The target is a DUF3846 domain-containing protein from Bacillota.

Target sequence: MRVLMLEPGQDARMEKIPSDPAQLERILGGPAEITAPFESGILLVMLRDQRGQRPNRLIGSRKVYGRCLLSGVSLHGLDDLPAALLERYRVRMDRCRLE

Starting nanobody, numbered sequentially: QVQLQESGGGLVQAGGSLRLSCAASGTVGRIILMGWYRQAPGKERELVAGIVLNRGKDYADSVKGRFTISRDNAKNTVYLQMNSLKPEDTAVYYCAVLVSRGFYLSSLEGYWGQGTQVTVSS

The predicted pose of the binder on its target:
């Protein structure tokens, strides 16, 4: 599954990760929450409990803490971030770093 | 379980309009994605339009400016307004929904409607 991985203190990176929900939550470090902060169908997937995590990004008016990612969505669940949107969102996410 | 009730398909002349409706019922839960796919004979099913969490809208390039997706949250119903119809829009149109059932990402479940035929004559 193609995603934009967002780490505190780092620029966004395109990564191919397992689509398995349990492995994805292990990669994030805990149970995940799905939000749609954009006008497109791109999802922000972030930790439900962000206490004790490093500041990551300011997305809209929300400060996001800890590891998170951007993905697409389909009837199969979380899915590939559309290739046509990858560069646009990579640049946007690099511009909203908190560290 | 989720049931999807589709309506609004039919035969229309090129340049005409149709409005598709799809109502979701049953144990719907939290709707993550609701929208429309289509499949023409001999082709793969493709996304036409979708709404993600009542905010994000995606359209296929071939329908931008002609089709409009909207949603009535109180009725769990999605609408597809199809204007300026062309013969290449001829397909079976499927309502589709992705729902969340619980706390973990493993609770995401997808459902399809039975499909409704749209035929655009020249």
């Amino acid at each position: 599954m193609r995603v934009l991985m967002l780490e505190p203190g780092q620029d966004a990176r395109m990564e191919k990760i397992p689509s398995d929900p349990a492995q994805l939550e292990r990669i994030l470090g805990g149970p995940a929450e799905i939000t749609a902060p954009f006008e497109s169908g791109i999802l922000l997937v972030m930790l439900r409990d962000q206490r004790g995590q490093r500041p990551n990004r300011l997305i809209g008016s929300r400060k996001v803490y800890g590891r998170c990612l951007l993905s697409g969505v389909s009837l199969h669940g979380l899915d590939d971030l559309p290739a046509a949107l990858l560069e646009r969102y990579r640049v946007r996410m690099d511009r909203c770093r908190l560290e | 379980q989720v049931q999807l009730q589709e309506s609004g398909g039919g035969l229309v002349q090129a340049g005409g309009s149709l409005r598709l409706s799809c109502a979701a019922s049953g144990t719907v839960g939290r709707i993550i994605l609701m929208g429309w796919y289509r499949q023409a004979p001999g082709k793969e099913r493709e996304l036409v339009a979708g709404i993600v969490l009542n905010r994000g809208k995606d359209y296929a390039d071939s329908v931008k400016g002609r089709f409009t997706i909207s949603r009535d949250n109180a009725k769990n119903t999605v609408y597809l307004q199809m204007n300026s119809l062309k013969p290449e829009d001829t397909a079976v149109y499927y309502c589709a929904v992705l729902v969340s059932r619980g706390f973990y990402l493993s609770s995401l479940e997808g459902y399809w409607g039975q499909g409704t035929q749209v035929t655009v004559s020249s």

Every structure and effect on binding described here is predicted by computer rather than measured.

## Design 1

What does L33I+Y104R+Y111D do to the starting nanobody?

Result: It ranks far lower and is discarded. Originally, binder L33 lies against target S74, Y104 against target P31, and Y111 grazes target L75. The variant has no reliable placement, so the cause is unclear.

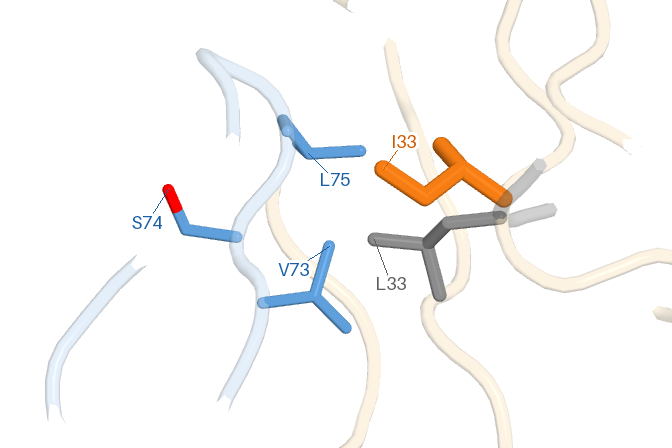
L33I near target V73, S74 and L75, with old side chains gray, new ones orange and target residues blue. Only one of the repeated predictions is pictured each time, with dashes for its possible hydrogen bonds; some don't hold up in repeat predictions, and the text doesn't count them.

## Design 2

How does V52S+G56F+F103Q+L105T fare?

Result: Predicted affinity is much lower, and the starting design stays. Binder V52 had met target G41, L43 and V73; F103, target P31 and R48; and L105, a patch including target L24, I34 and L78. Polar replacements may weaken these contacts, though no dependable complex emerges to confirm it.

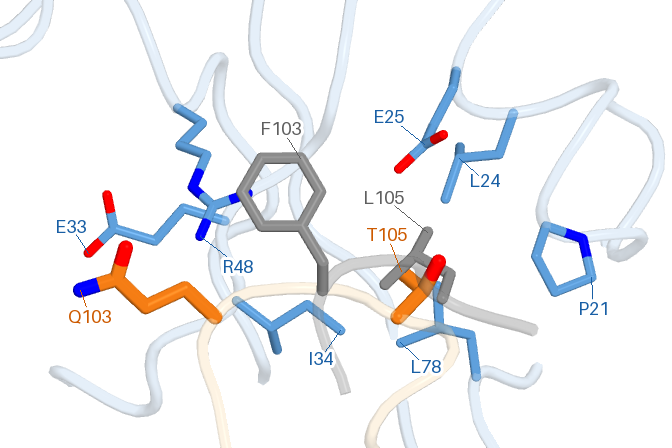
L105T and F103Q with target P21, L24, I34, R48 and L78.

## Design 3

What follows from N54D+F103Y+L105V+G110S?

Result: The modelled interface improves, making this the best design so far. In CDR3, Y103 and V105 form backbone-to-backbone hydrogen bonds with target I34 and A32, respectively. Valine favors extended backbones, which may suit pairing with this target strand. Binder G102 and Y104 now bond to target R48, and S110 adds a hydroxyl that bonds to target L75's backbone. Binder R30 loses its bond to target I34, while position 54 stays out of contact. No replacement can be credited alone.

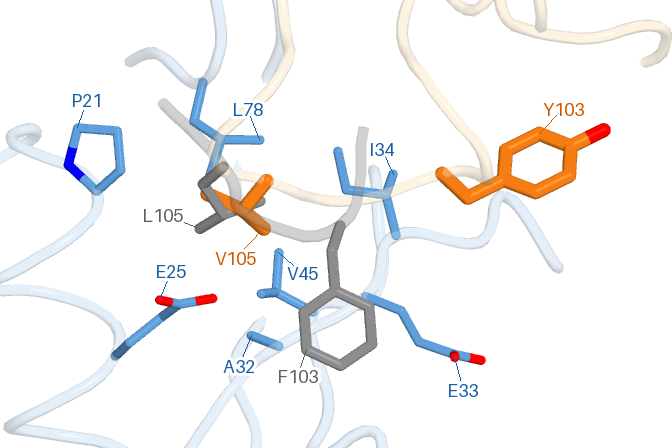
L105V and F103Y with target P21, A32, E33, I34 and L78.

## Design 4

What is the effect of L108N+S110F in CDR3?

Result: This is a far poorer predicted binder and is dropped. Binder L108 had nestled against target I34, G77 and L78; polar asparagine only brushes G77. F110 touches target L75 but cannot make serine's hydrogen bond. Binder Y103 also loses its pairing with target I34, suggesting that these positions help seat the loop.

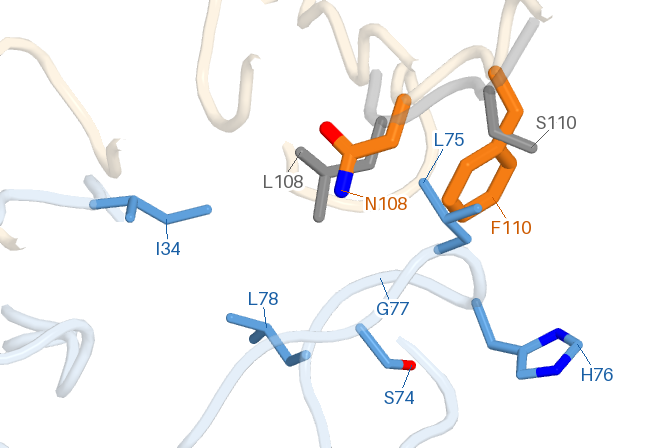
L108N and S110F with target I34, L75, G77 and L78.

## Design 5

How does L33F+G56F+Y104T compare?

Result: It ranks lower, so design 3 stays. Binder F33 keeps target L75 but loses S74, and F56 gains contact with target S40 and G41. The shorter T104 no longer hydrogen-bonds to target R48, and binder L98 and S110 lose interactions with target L75. These losses may outweigh the gain.

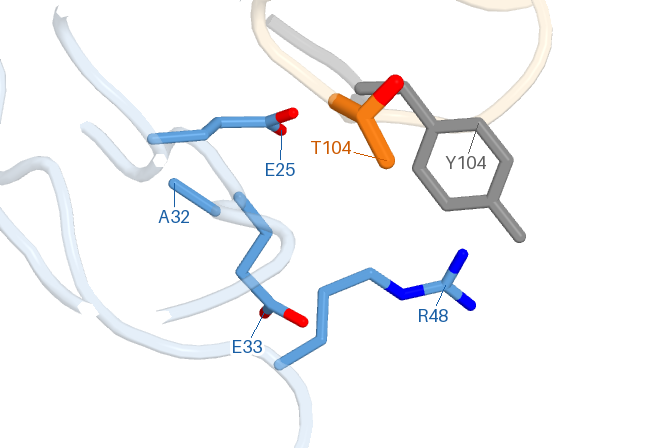
Y104T with target E25, A32, E33 and R48.

## Design 6

What happens with V52I+R55Y+K57H in CDR2?

Result: The modelled interface deteriorates sharply, and design 3 stays. I52 keeps valine's contacts with target G41 and V73, Y55 leans on target E39, and H57 makes no lasting contact. Removing positive charges near acidic E39 may hurt, and binder G102 loses its bond to target R48, but the contacts hardly explain so large a drop.

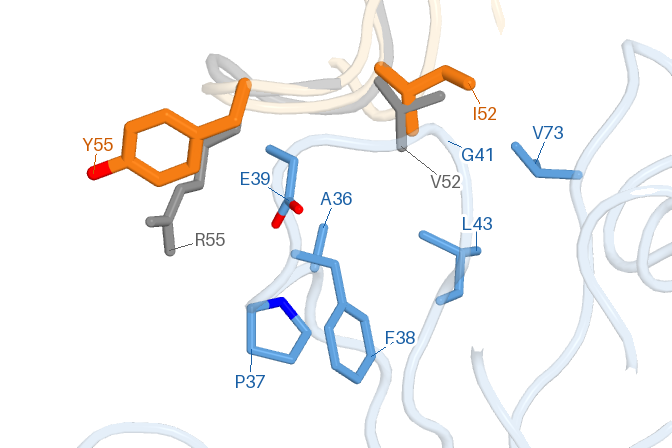
R55Y and V52I with target A36, E39, G41 and V73.

## Design 7

Where does I32F+L53F+L98I+S106D lead?

Result: The set is predicted to be very harmful and is rejected. Binder L53 had rested on target A36, and L98 on target L75 and G77; I32 and S106 were peripheral. The added rings might crowd the interface, but the variant's position is too uncertain to tell.

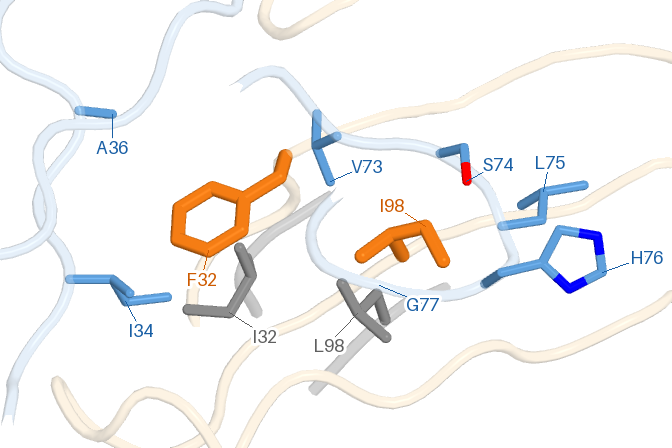
L98I and I32F with target I34, V73, L75 and G77.

## Design 8

What about L33T+V97P+L98F+Y104K?

Result: Predicted affinity is far lower, leaving design 3 in place. Binder L33 and L98 both flanked target L75, so reshaping them together may spoil that fit, and proline could distort the base of CDR3. With no trustworthy complex, both explanations remain guesses.

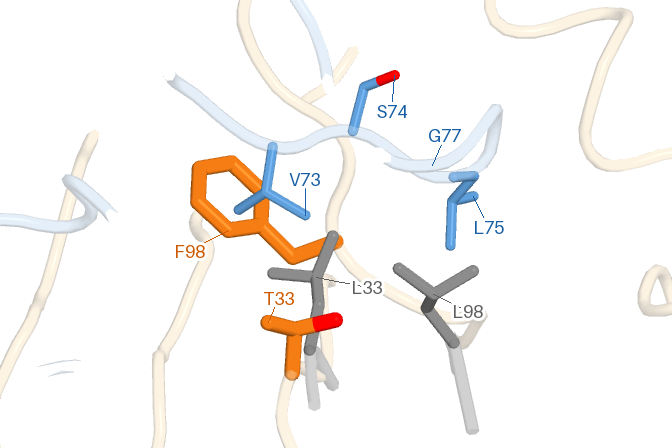
L98F and L33T, overlaid on the earlier design's pose, with target V73, S74, L75 and G77.

## Design 9

What does V52W+K57Y+A96F+L98V do?

Result: It ranks far below design 3 and is set aside. Small binder residues V52 and A96 had sat against target V73 and L75, respectively. Large aromatics may not fit there, although no convincing binding arrangement is found.

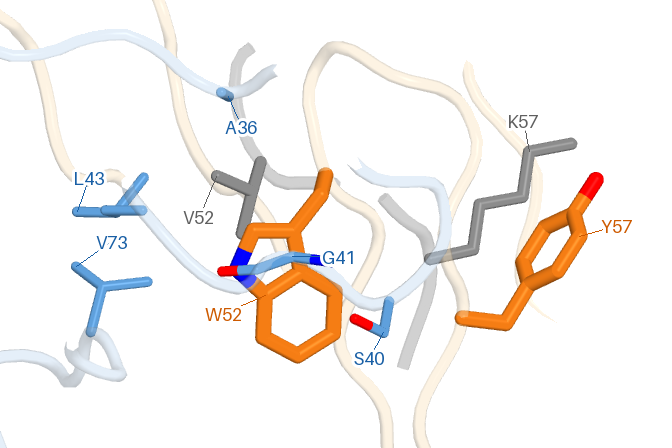
V52W and K57Y with target S40, G41, L43 and V73.

## Design 10

How does CDR3 respond to L98F+G102Y?

Result: The modelled interface deteriorates, and neither replacement is kept. F98 trades target L75 for V73, while Y102 loses glycine's backbone bond to target R48. Glycine's flexibility may be what permits that bond.

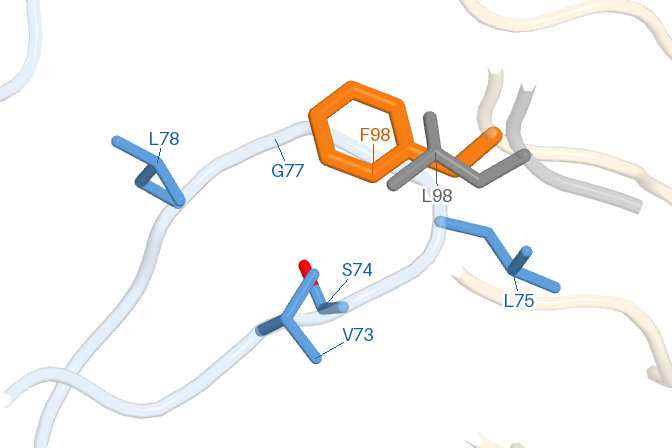
L98F with target V73, L75 and G77.

## Design 11

What comes of L53M+Y104R?

Result: This is a better predicted binder and becomes the best design so far. In CDR2, flexible M53 keeps target A36 and also reaches T35. R104 stays against target R48 but exchanges a hydrogen bond for like-charge proximity, which is normally unfavorable. Methionine's reach may account for the gain, but neither replacement is tested alone.

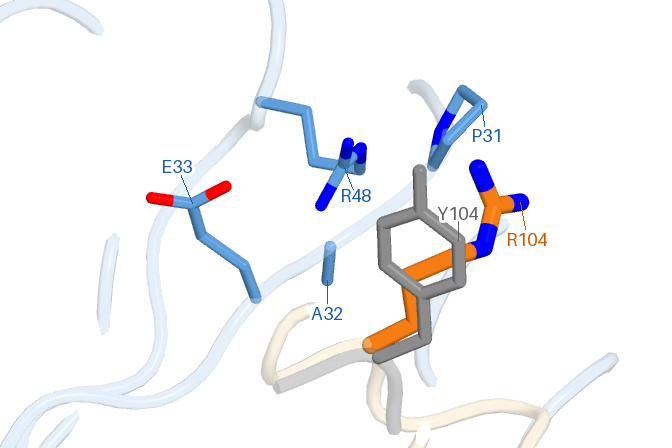
Y104R with target P31, A32, E33 and R48.

## Design 12

How does R55G+G56S+R104H perform?

Result: Predicted affinity is much lower, so design 11 stays. H104 hydrogen-bonds to target R48 and S56 to target G41's backbone, yet G55 loses arginine's light contact with target A36 to E39. Binder M53 also leaves target T35, and G102 loses its bond to target R48. New hydrogen bonds evidently need not compensate for such losses.

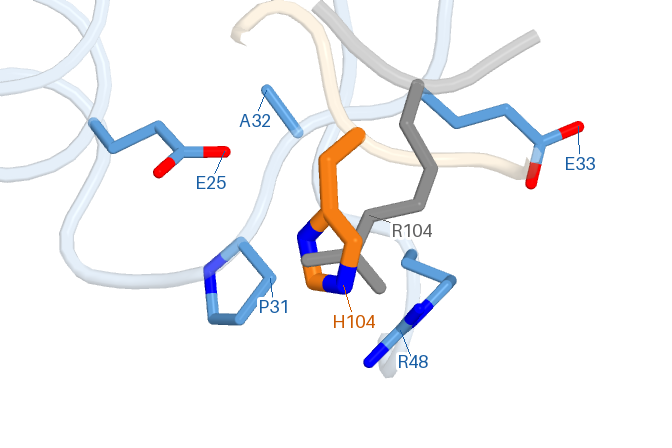
R104H with target P31, E33 and R48.

## Design 13

And R55G+G56S+Y103L+S110N?

Result: It ranks far lower and is not kept. L103 preserves the backbone pairing with target I34, N110 still bonds to target L75, and binder D54 gains bonds to target S40 and G41. However, binder M53 and G102 suffer the same losses as in design 12, casting suspicion on the shared R55G+G56S.

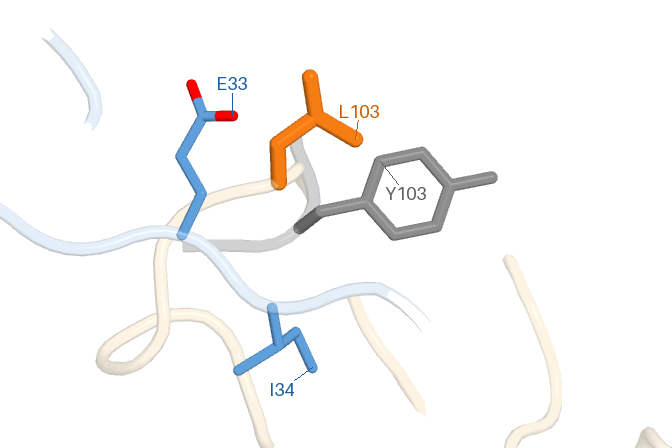
Y103L with target E33 and I34.

## Design 14

What changes with L33F+D58R+E109K?

Result: Predicted affinity is higher, and this becomes the best design so far. Where binder D58 made no stable contact, the longer R58 lies along target V73 and hydrogen-bonds to its backbone. Binder R55 settles against target A36, and G56 pairs with target E39's backbone. F33 retains target L75, although binder S110 loses its hydrogen bond there; K109 stays out of contact. R58 is a plausible contributor, as is the added positive charge.

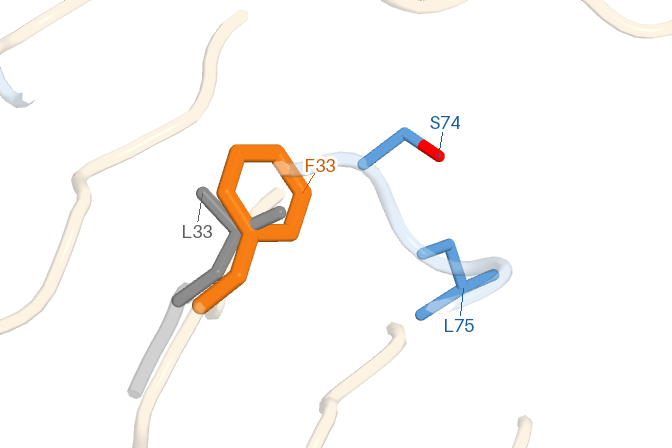
L33F with target S74 and L75.

## Design 15

What is the effect of F33I+Y103N+L108T+S110G?

Result: The combination is predicted to be harmful, so design 14 stays. N103 keeps the backbone bond to target I34. However, I33 shifts from target L75 to V73, G110 only skims L75, and T108 loses target L78 and most contact with I34. Thinner hydrophobic coverage is a likely cause.

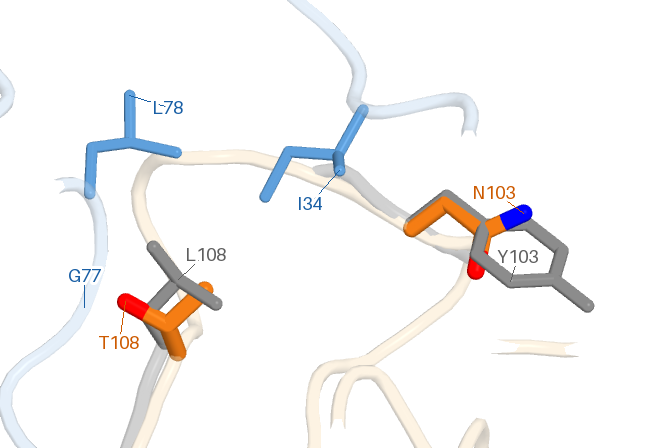
Y103N and L108T with target I34, G77 and L78.

## Design 16

How does I32L+A96D fare?

Result: The modelled interface deteriorates greatly, and both replacements are dropped. Binder L32 gains contact with target I34, but D96 scarcely meets target L75, which alanine had rested against. Binder L98 and S110 lose L75 too, suggesting that a charge beside this leucine disrupts its surroundings.

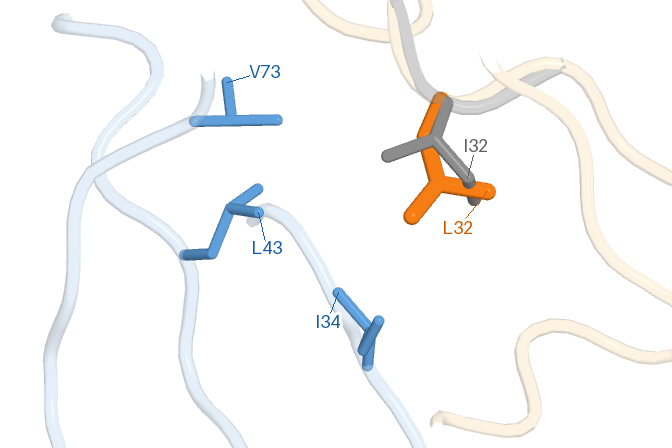
I32L with target I34, L43 and V73.

## The final design

Design 14 is the overall best, a far better predicted binder than the start, with a confidently modelled interface. It carries L33F+L53M+N54D+D58R+F103Y+Y104R+L105V+E109K+G110S.

Final sequence: QVQLQESGGGLVQAGGSLRLSCAASGTVGRIIFMGWYRQAPGKERELVAGIVMDRGKRYADSVKGRFTISRDNAKNTVYLQMNSLKPEDTAVYYCAVLVSRGYRVSSLKSYWGQGTQVTVSS

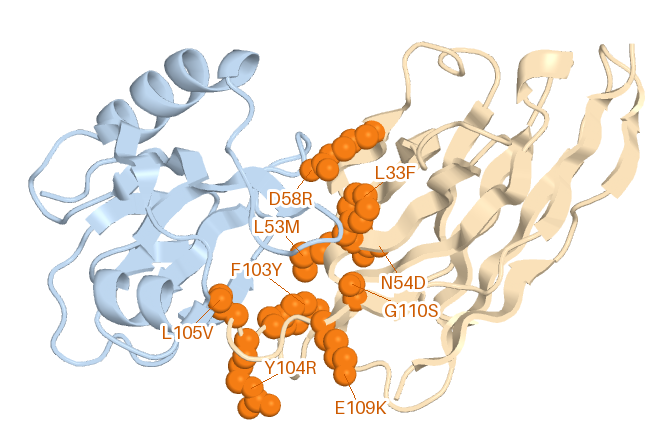
The final complex, with the target pale blue, the binder pale orange and side chains that differ from the start as orange spheres.

## What the predictions favor

Because replacements came in groups, these preferences are inferences. The predictions favor a largely hydrophobic cradle for target L75, built from binder F33, Y37, A96, L98, S110 and W112, with 96 small and uncharged and leucine at 98.

Along target A32 to I34, they favor backbone pairing through binder 103 and 105, where tyrosine, leucine and asparagine all preserve the bond at 103. Aliphatic V105 and L108 cover target I34 and L78, and G102 bonds to target R48. The preference at binder 104 remains unresolved.

In CDR2, they favor compact V52 against target G41 and V73, flexible M53 at target A36, R55 and G56 beside target E39, and long R58 reaching target V73.

They argue against polar residues at binder 108, bulk at 96 or 102, removing R55, and gaining peripheral hydrogen bonds at the expense of these central contacts.